Engineer: How does a small binder cover a greasy surface bordered by arginines while also satisfying an exposed strand's backbone? That is the problem posed by integration host factor subunit beta from Myxococcaceae.

The target sequence is: MTRSELIERIVERATHVPRREVEAIVHAVFEEMSQALIAGRRIELRGFGVFCVRTRRARTGRNPKTGQRVSVPARRTLSFAAGKDLRERLNAPPATAASPIPDTPPGEALSPLPIAAGASFSVPVTG

The starting minibinder is: PSPIMFILYTLLSIVDEDPEEAREVIEAFMMNMADAMREKLRELAGGEDAEAAANLEVHFNFD

The two are predicted to dock like this:
Amino acid sequence: MTRSELIERIVERATHVPRREVEAIVHAVFEEMSQALIAGRRIELRGFGVFCVRTRRARTGRNPKTGQRVSVPARRTLSFAAGKDLRERLNAPPATAASPIPDTPPGEALSPLPIAAGASFSVPVTG
Amino acid sequence: PSPIMFILYTLLSIVDEDPEEAREVIEAFMMNMADAMREKLRELAGGEDAEAAANLEVHFNFD
Repeated sequence: MTRSELIERIVERATHVPRREVEAIVHAVFEEMSQALIAGRRIELRGFGVFCVRTRRARTGRNPKTGQRVSVPARRTLSFAAGKDLRERLNAPPATAASPIPDTPPGEALSPLPIAAGASFSVPVTG
Repeated sequence: PSPIMFILYTLLSIVDEDPEEAREVIEAFMMNMADAMREKLRELAGGEDAEAAANLEVHFNFD
């Protein structure tokens, strides 16, 4: 699925928002989340799930076919684990009114998101 | 509204209507975010970050 197709799926559901605005929102979310994840921060979205990154440093391994030493490059794993609310909704249709929206109902009331500037982003090197 | 809350509301709306589509949309969101991460890692530097960008894996757990 391309980025444009992803945006179209969002636009179809958010009919009150112009496509240009959806595009800007999606872009801003990708920028903010990718930056935090690259910094080694964990992103926890209440009612949705947790995004985290694990970094493995470069190592020397062996090729099992030739037995020769090979460089194993550094790698990162981006993981998403769906929270209980999301899993229940994906596997069963009962949407609890308790809603996966964790924070203030007024969208403009959010200060700098904990995701971008929160303390939980600055600490989780344990990943 | 905040960008992230808007996306969350929209994805959850899709989940309620069509869980299979919601899984696809969430997976696509993650794959596009991984692409953005790869681009940022390549721009930042060579070395371990560039290699990590080349080998970025994506894992999902919807169970």

Analyst: It lays two helices across the hydrophobic surface, meets the arginines with acidic side chains, and pairs its own strand with the target's. All structures and binding effects here are computed, not measured, and may be mistaken.

Engineer: Take I to Y at position 14 with I to M at position 26. The binder's I14 touches target R13, and its I26 touches target F48.

Analyst: The predicted effect is neutral, so the start remains the best design so far. Y14 adds a hydrogen bond to the target's R9 backbone and M26 reaches target L86, but binder V25 loses contacts, which may offset those gains.

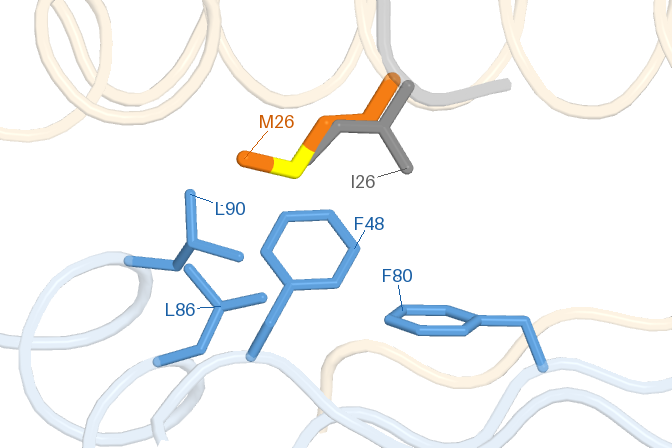
I to M at position 26, with the old side chain gray, the new one orange, and target F48, F80, L86 and L90 blue. These views use one predicted model apiece and draw its polar contacts as dashes; only those that persist from model to model count as bonds in the text.

Engineer: What about M to F at position 33? This second-helix methionine lies against the target's F30, M33, L37 and F51.

Analyst: The predicted effect is positive, and the substitution is carried forward. The ring keeps those neighbors and adds target S34 and L78, plausibly filling this hydrophobic hollow more fully.

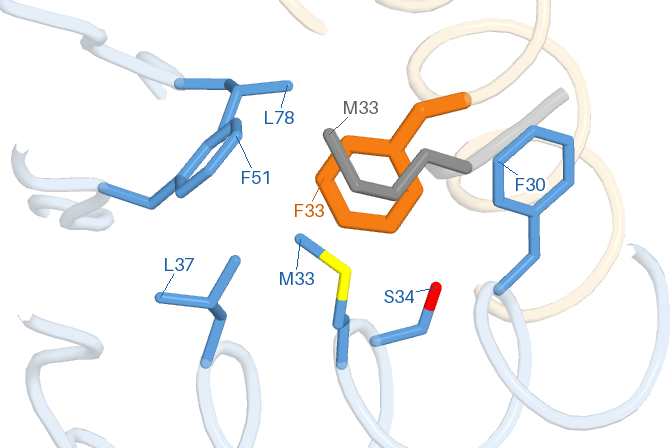
M to F at position 33, among target F30, M33, L37 and F51.

Engineer: On the binder's strand, H59 touches target T77 and pairs with the backbone of L78 and F80. What does H to Q at position 59 do?

Analyst: Its predicted effect is neutral, and histidine stays. Glutamine makes the same contacts, probably because strand pairing relies on the backbone.

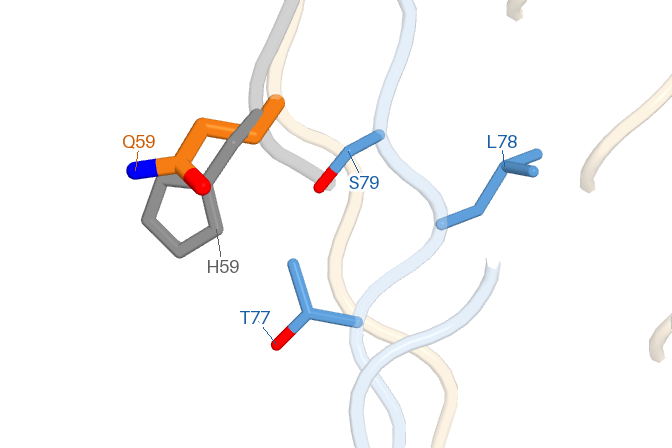
H to Q at position 59, beside target T77, L78 and S79.

Engineer: And F to W at position 29, where the second helix meets target L6 and F30?

Analyst: Here the predicted effect is negative, so phenylalanine remains. Tryptophan also reaches target V26, but contacts shift elsewhere, suggesting that its bulk disturbs the fit.

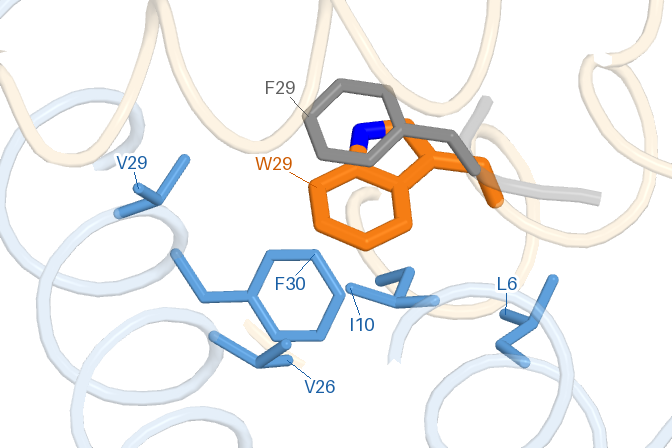
F to W at position 29, near target L6, V26 and F30.

Engineer: The binder's strand residue F60 rests against target L78 and F80. How does F to I at position 60 fare?

Analyst: The prediction is neutral, and the variant is set aside. Isoleucine only grazes target F80, so the ring's contacts seem dispensable.

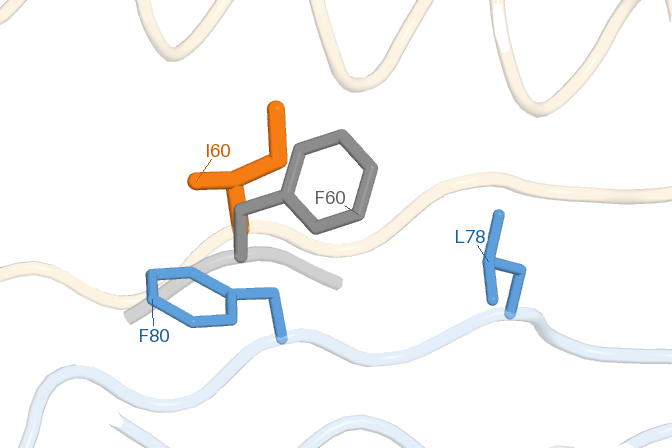
F to I at position 60, beside target L78 and F80.

Engineer: Consider L to V at position 8, A to H at position 36 and D to Q at position 63. The leucine touches target L45 and F48, the alanine meets F30, and the aspartate brushes R87 and N91.

Analyst: Together their predicted effect is positive, and all three are kept. V8 retains target F48, H36 adds a hydrogen bond to target E31, and Q63 makes a backbone hydrogen bond with target R87. The polar contacts may help, but no substitution can take sole credit.

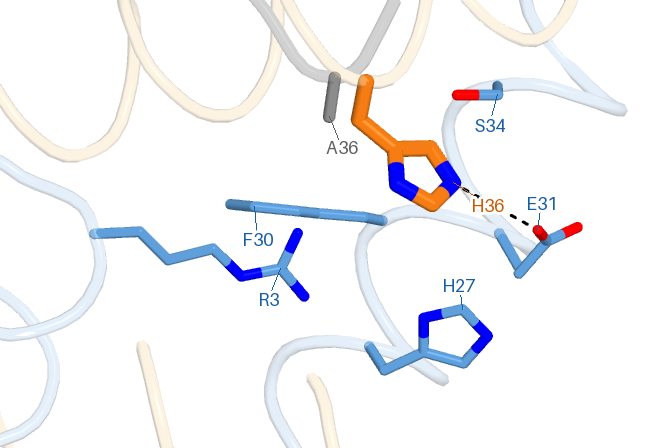
A to H at position 36, near target F30 and E31.

Engineer: What about F to L at position 29, replacing the ring against target L6 and F30?

Analyst: That has a neutral predicted effect, and F29 stays. Leucine touches both target residues, so a moderately sized hydrophobic group appears sufficient.

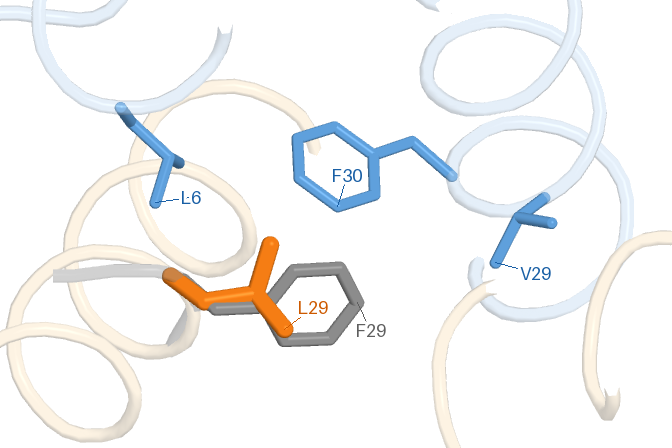
F to L at position 29, near target L6, V29 and F30.

Engineer: And N to D at position 61, where the binder's strand pairs with target F80 and A82?

Analyst: The predicted effect is negligible, so asparagine remains. Aspartate preserves both backbone pairings, which presumably care little about the added charge.

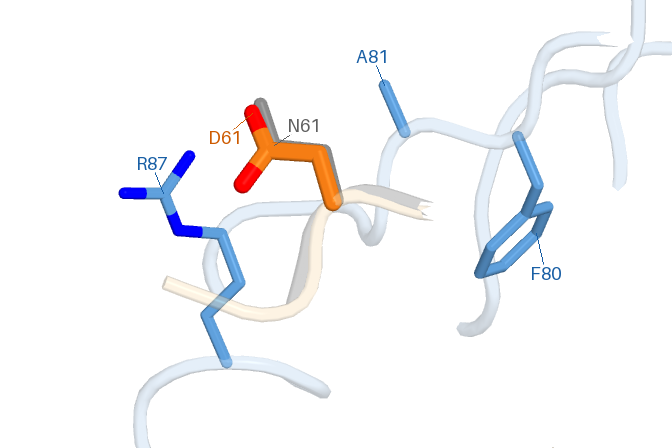
N to D at position 61, beside target F80, A81 and R87.

Engineer: One variant combines L to Y at position 12, I to W at position 14 and H to V at position 36. The old residues touch target F48, R13, and F30 with E31, respectively.

Analyst: The combined predicted effect is negative, and none is kept. Both aromatics gain neighbors, with Y12 hydrogen bonding to target D85, but V36 cannot bond to target E31 and binder T10 loses contacts. Those losses may outweigh the gains, though the cause is not isolated.

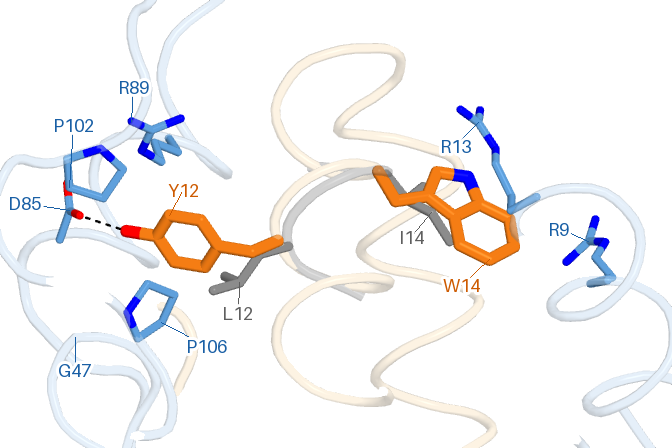
L to Y at position 12 and I to W at position 14, near target R9, R13, D85 and R89.

Engineer: Take V to A at position 25 with F to M at position 33. The valine touches target R9, and the ring sits among target F30, M33, S34, L37 and L78.

Analyst: This pair comes out negative in the prediction and is dropped. Alanine only skims target M1 and L6, while methionine trades target S34 for F51. Looser packing at both sites could be responsible.

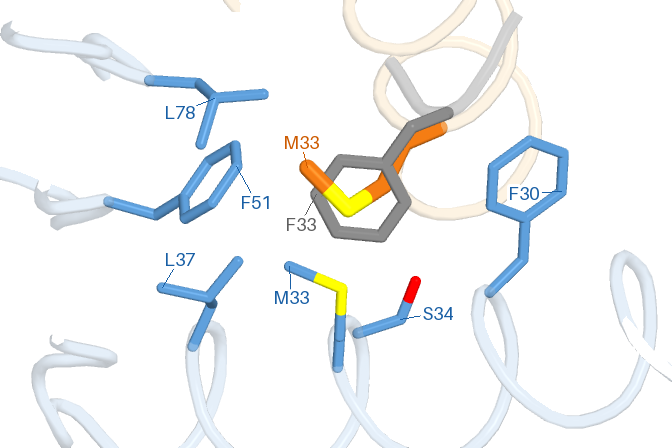
F to M at position 33, among target F30, S34, L37 and F51.

Engineer: What does L to W at position 41 do? That second-helix leucine contacts target I38 and R76.

Analyst: The predicted effect is neutral, so leucine stays. Tryptophan keeps both and adds target V53, suggesting room for bulk but little reward.

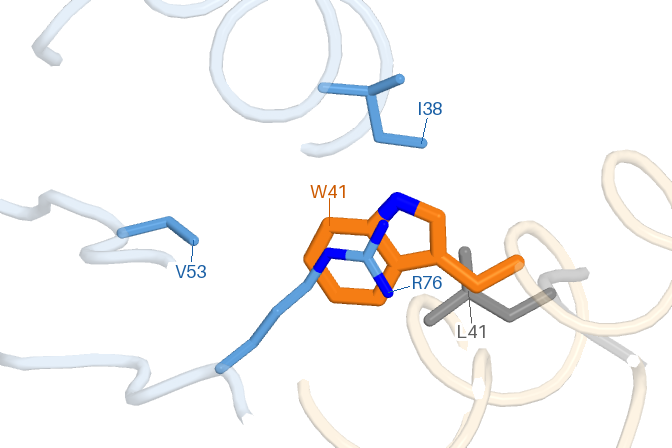
L to W at position 41, near target I38, V53 and R76.

Engineer: And F to W at position 33, in the hollow lined by target F30, L37 and L78?

Analyst: A negative predicted effect leaves phenylalanine in place. Tryptophan hydrogen bonds to target S34, but binder M37 loses target L37 and L78. The larger ring may crowd its neighbor one helical turn away.

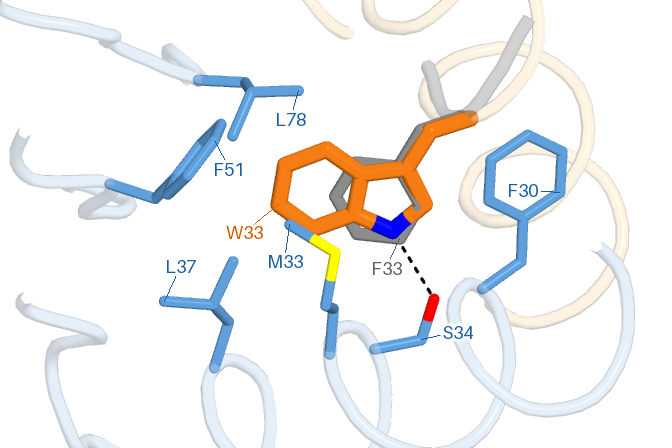
F to W at position 33, among target F30, S34, L37 and L78.

Engineer: In the best design so far, F60 only grazes target F80. What does F to I at position 60 do in this setting?

Analyst: Now the predicted effect is positive, and isoleucine is adopted. It too hardly reaches F80, so its own contacts explain little. Binder F29 gains target M33 and F51, hinting at an indirect adjustment that depends on the surrounding sequence.

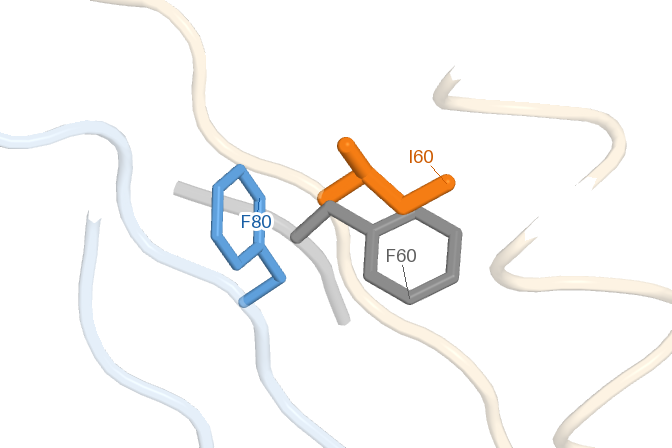
F to I at position 60, beside target F80.

Engineer: Consider A to Y at position 34 with H to E at position 59. The alanine brushes target L78, and the histidine side chain meets target T77.

Analyst: Their predicted effect is negative, and neither is retained. Y34 rests on target L78 and E59 forms a salt bridge with target R54, yet binder P19, F29 and M37 lose hydrophobic contacts. Either substitution might be shifting the fit.

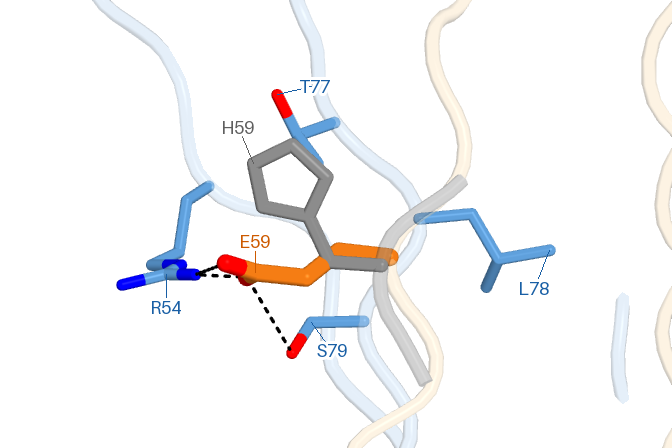
H to E at position 59, near target R54 and T77.

Engineer: What about F to M at position 33 alone? The ring still touches target F30, M33, S34, L37 and L78.

Analyst: The predicted effect is neutral, and F33 stays. Methionine again exchanges target S34 for F51. Phenylalanine's earlier advantage thus seems to depend on context, and alanine at position 25 may have hurt the earlier pair, although position 60 has changed since.

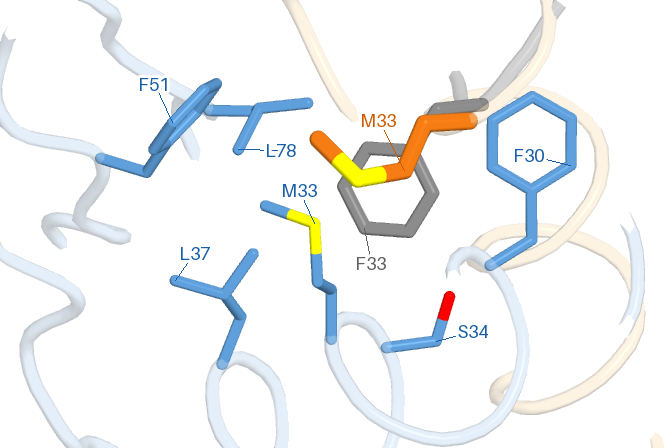
F to M at position 33, among target M33, S34, F51 and L78.

Engineer: And H to V at position 59 with Q to N at position 63? The histidine contacts target T77, while the glutamine now just skims target R87 and N91.

Analyst: No clear effect is predicted, so neither is adopted. Contacts are unchanged, consistent with a tolerant strand position and a loosely held terminus.

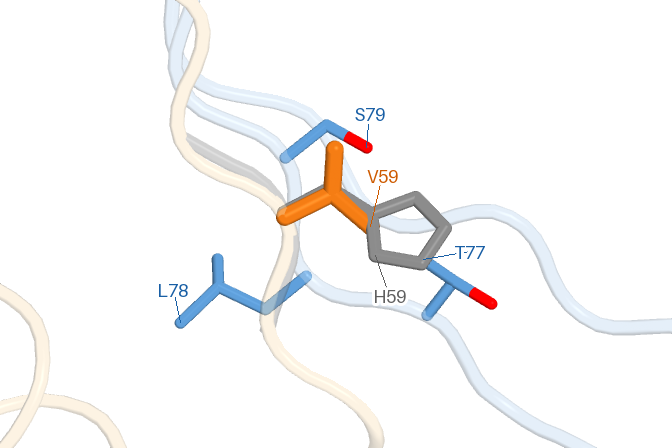
H to V at position 59, beside target T77, L78 and S79.

Engineer: In the binder's first helix, E17 forms a salt bridge with target R13. How does E to W at position 17 fare?

Analyst: The predicted effect is strongly negative, and glutamate stays. Tryptophan lies against R13 but cannot balance its charge, and contacts shift along the helix. The salt bridge probably helps hold that helix in position.

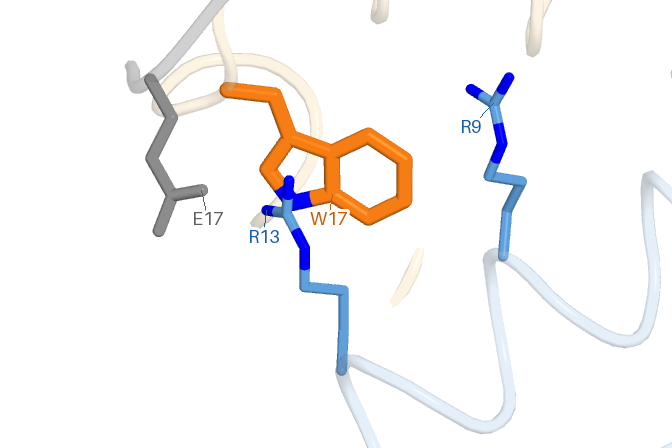
E to W at position 17, near target R9 and R13.

Engineer: What about N to E at position 55, a loop residue lightly touching target A74, R75 and R76?

Analyst: It is neutral in the prediction, so asparagine remains. Glutamate only brushes target R76 and forms no salt bridge, so mere proximity to arginines seems insufficient.

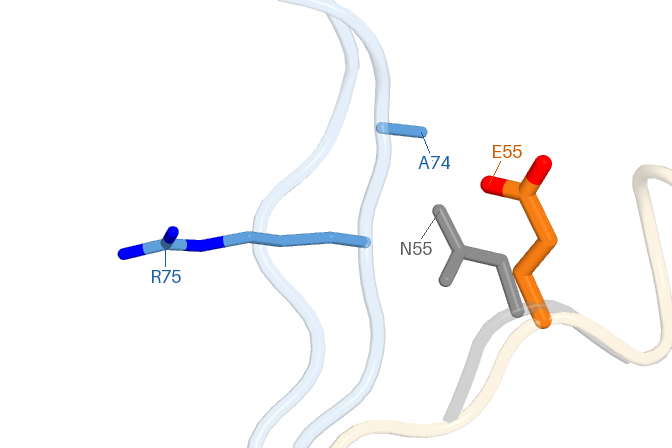
N to E at position 55, near target A74 and R75.

Engineer: Take A to G at position 22 with A to E at position 52. The binder's A22 grazes target L90, while its A52, in the third helix, has no lasting contact.

Analyst: For this pair the predicted effect is positive, and both are kept. G22 makes no stable contact, and E52 leans on target P73. Nearby target arginines might favor the added negative charge, but the contacts do not clearly explain the gain or separate the substitutions.

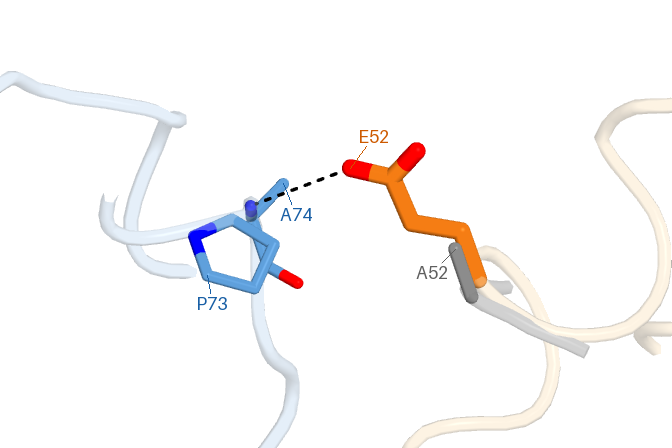
A to E at position 52, beside target P73 and A74.

Engineer: Which design is best overall?

Analyst: That last variant, carrying V8, G22, F33, H36, E52, I60 and Q63. Relative to the start, the predicted effect is strongly positive, and the interface is modelled with confidence.

Its sequence is: PSPIMFIVYTLLSIVDEDPEEGREVIEAFMMNFADHMREKLRELAGGEDAEEAANLEVHINFQ

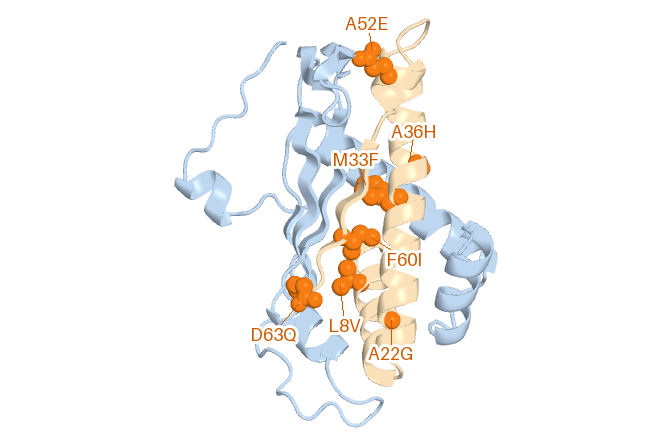
The final complex, with the target pale blue, the binder pale orange, and side chains that differ from the start as orange spheres.

Engineer: So what does this target want from a binder?

Analyst: The predictions favor a hydrophobic core of measured size. Binder positions 29, 30, 33 and 37 cover the surface around target F30, L37 and L78, while positions 8, 11, 12 and 26 surround target F48. Phenylalanine or leucine suits position 29, and phenylalanine matches or beats methionine at 33.

Around that core, they favor acidic binder residues at 16, 21, 24, 57 and notably 17, paired with target arginines. Histidine at 36 and glutamate at 52 belong to favorable combinations. Strand positions 57, 59 and 61 bond through the backbone, with some side-chain freedom at 59 and 61, and isoleucine at 60 can help in context.

They disfavor tryptophan at 29 or 33, and especially in place of the charge at 17. Extra contacts from a larger side chain are no guarantee of better predicted binding.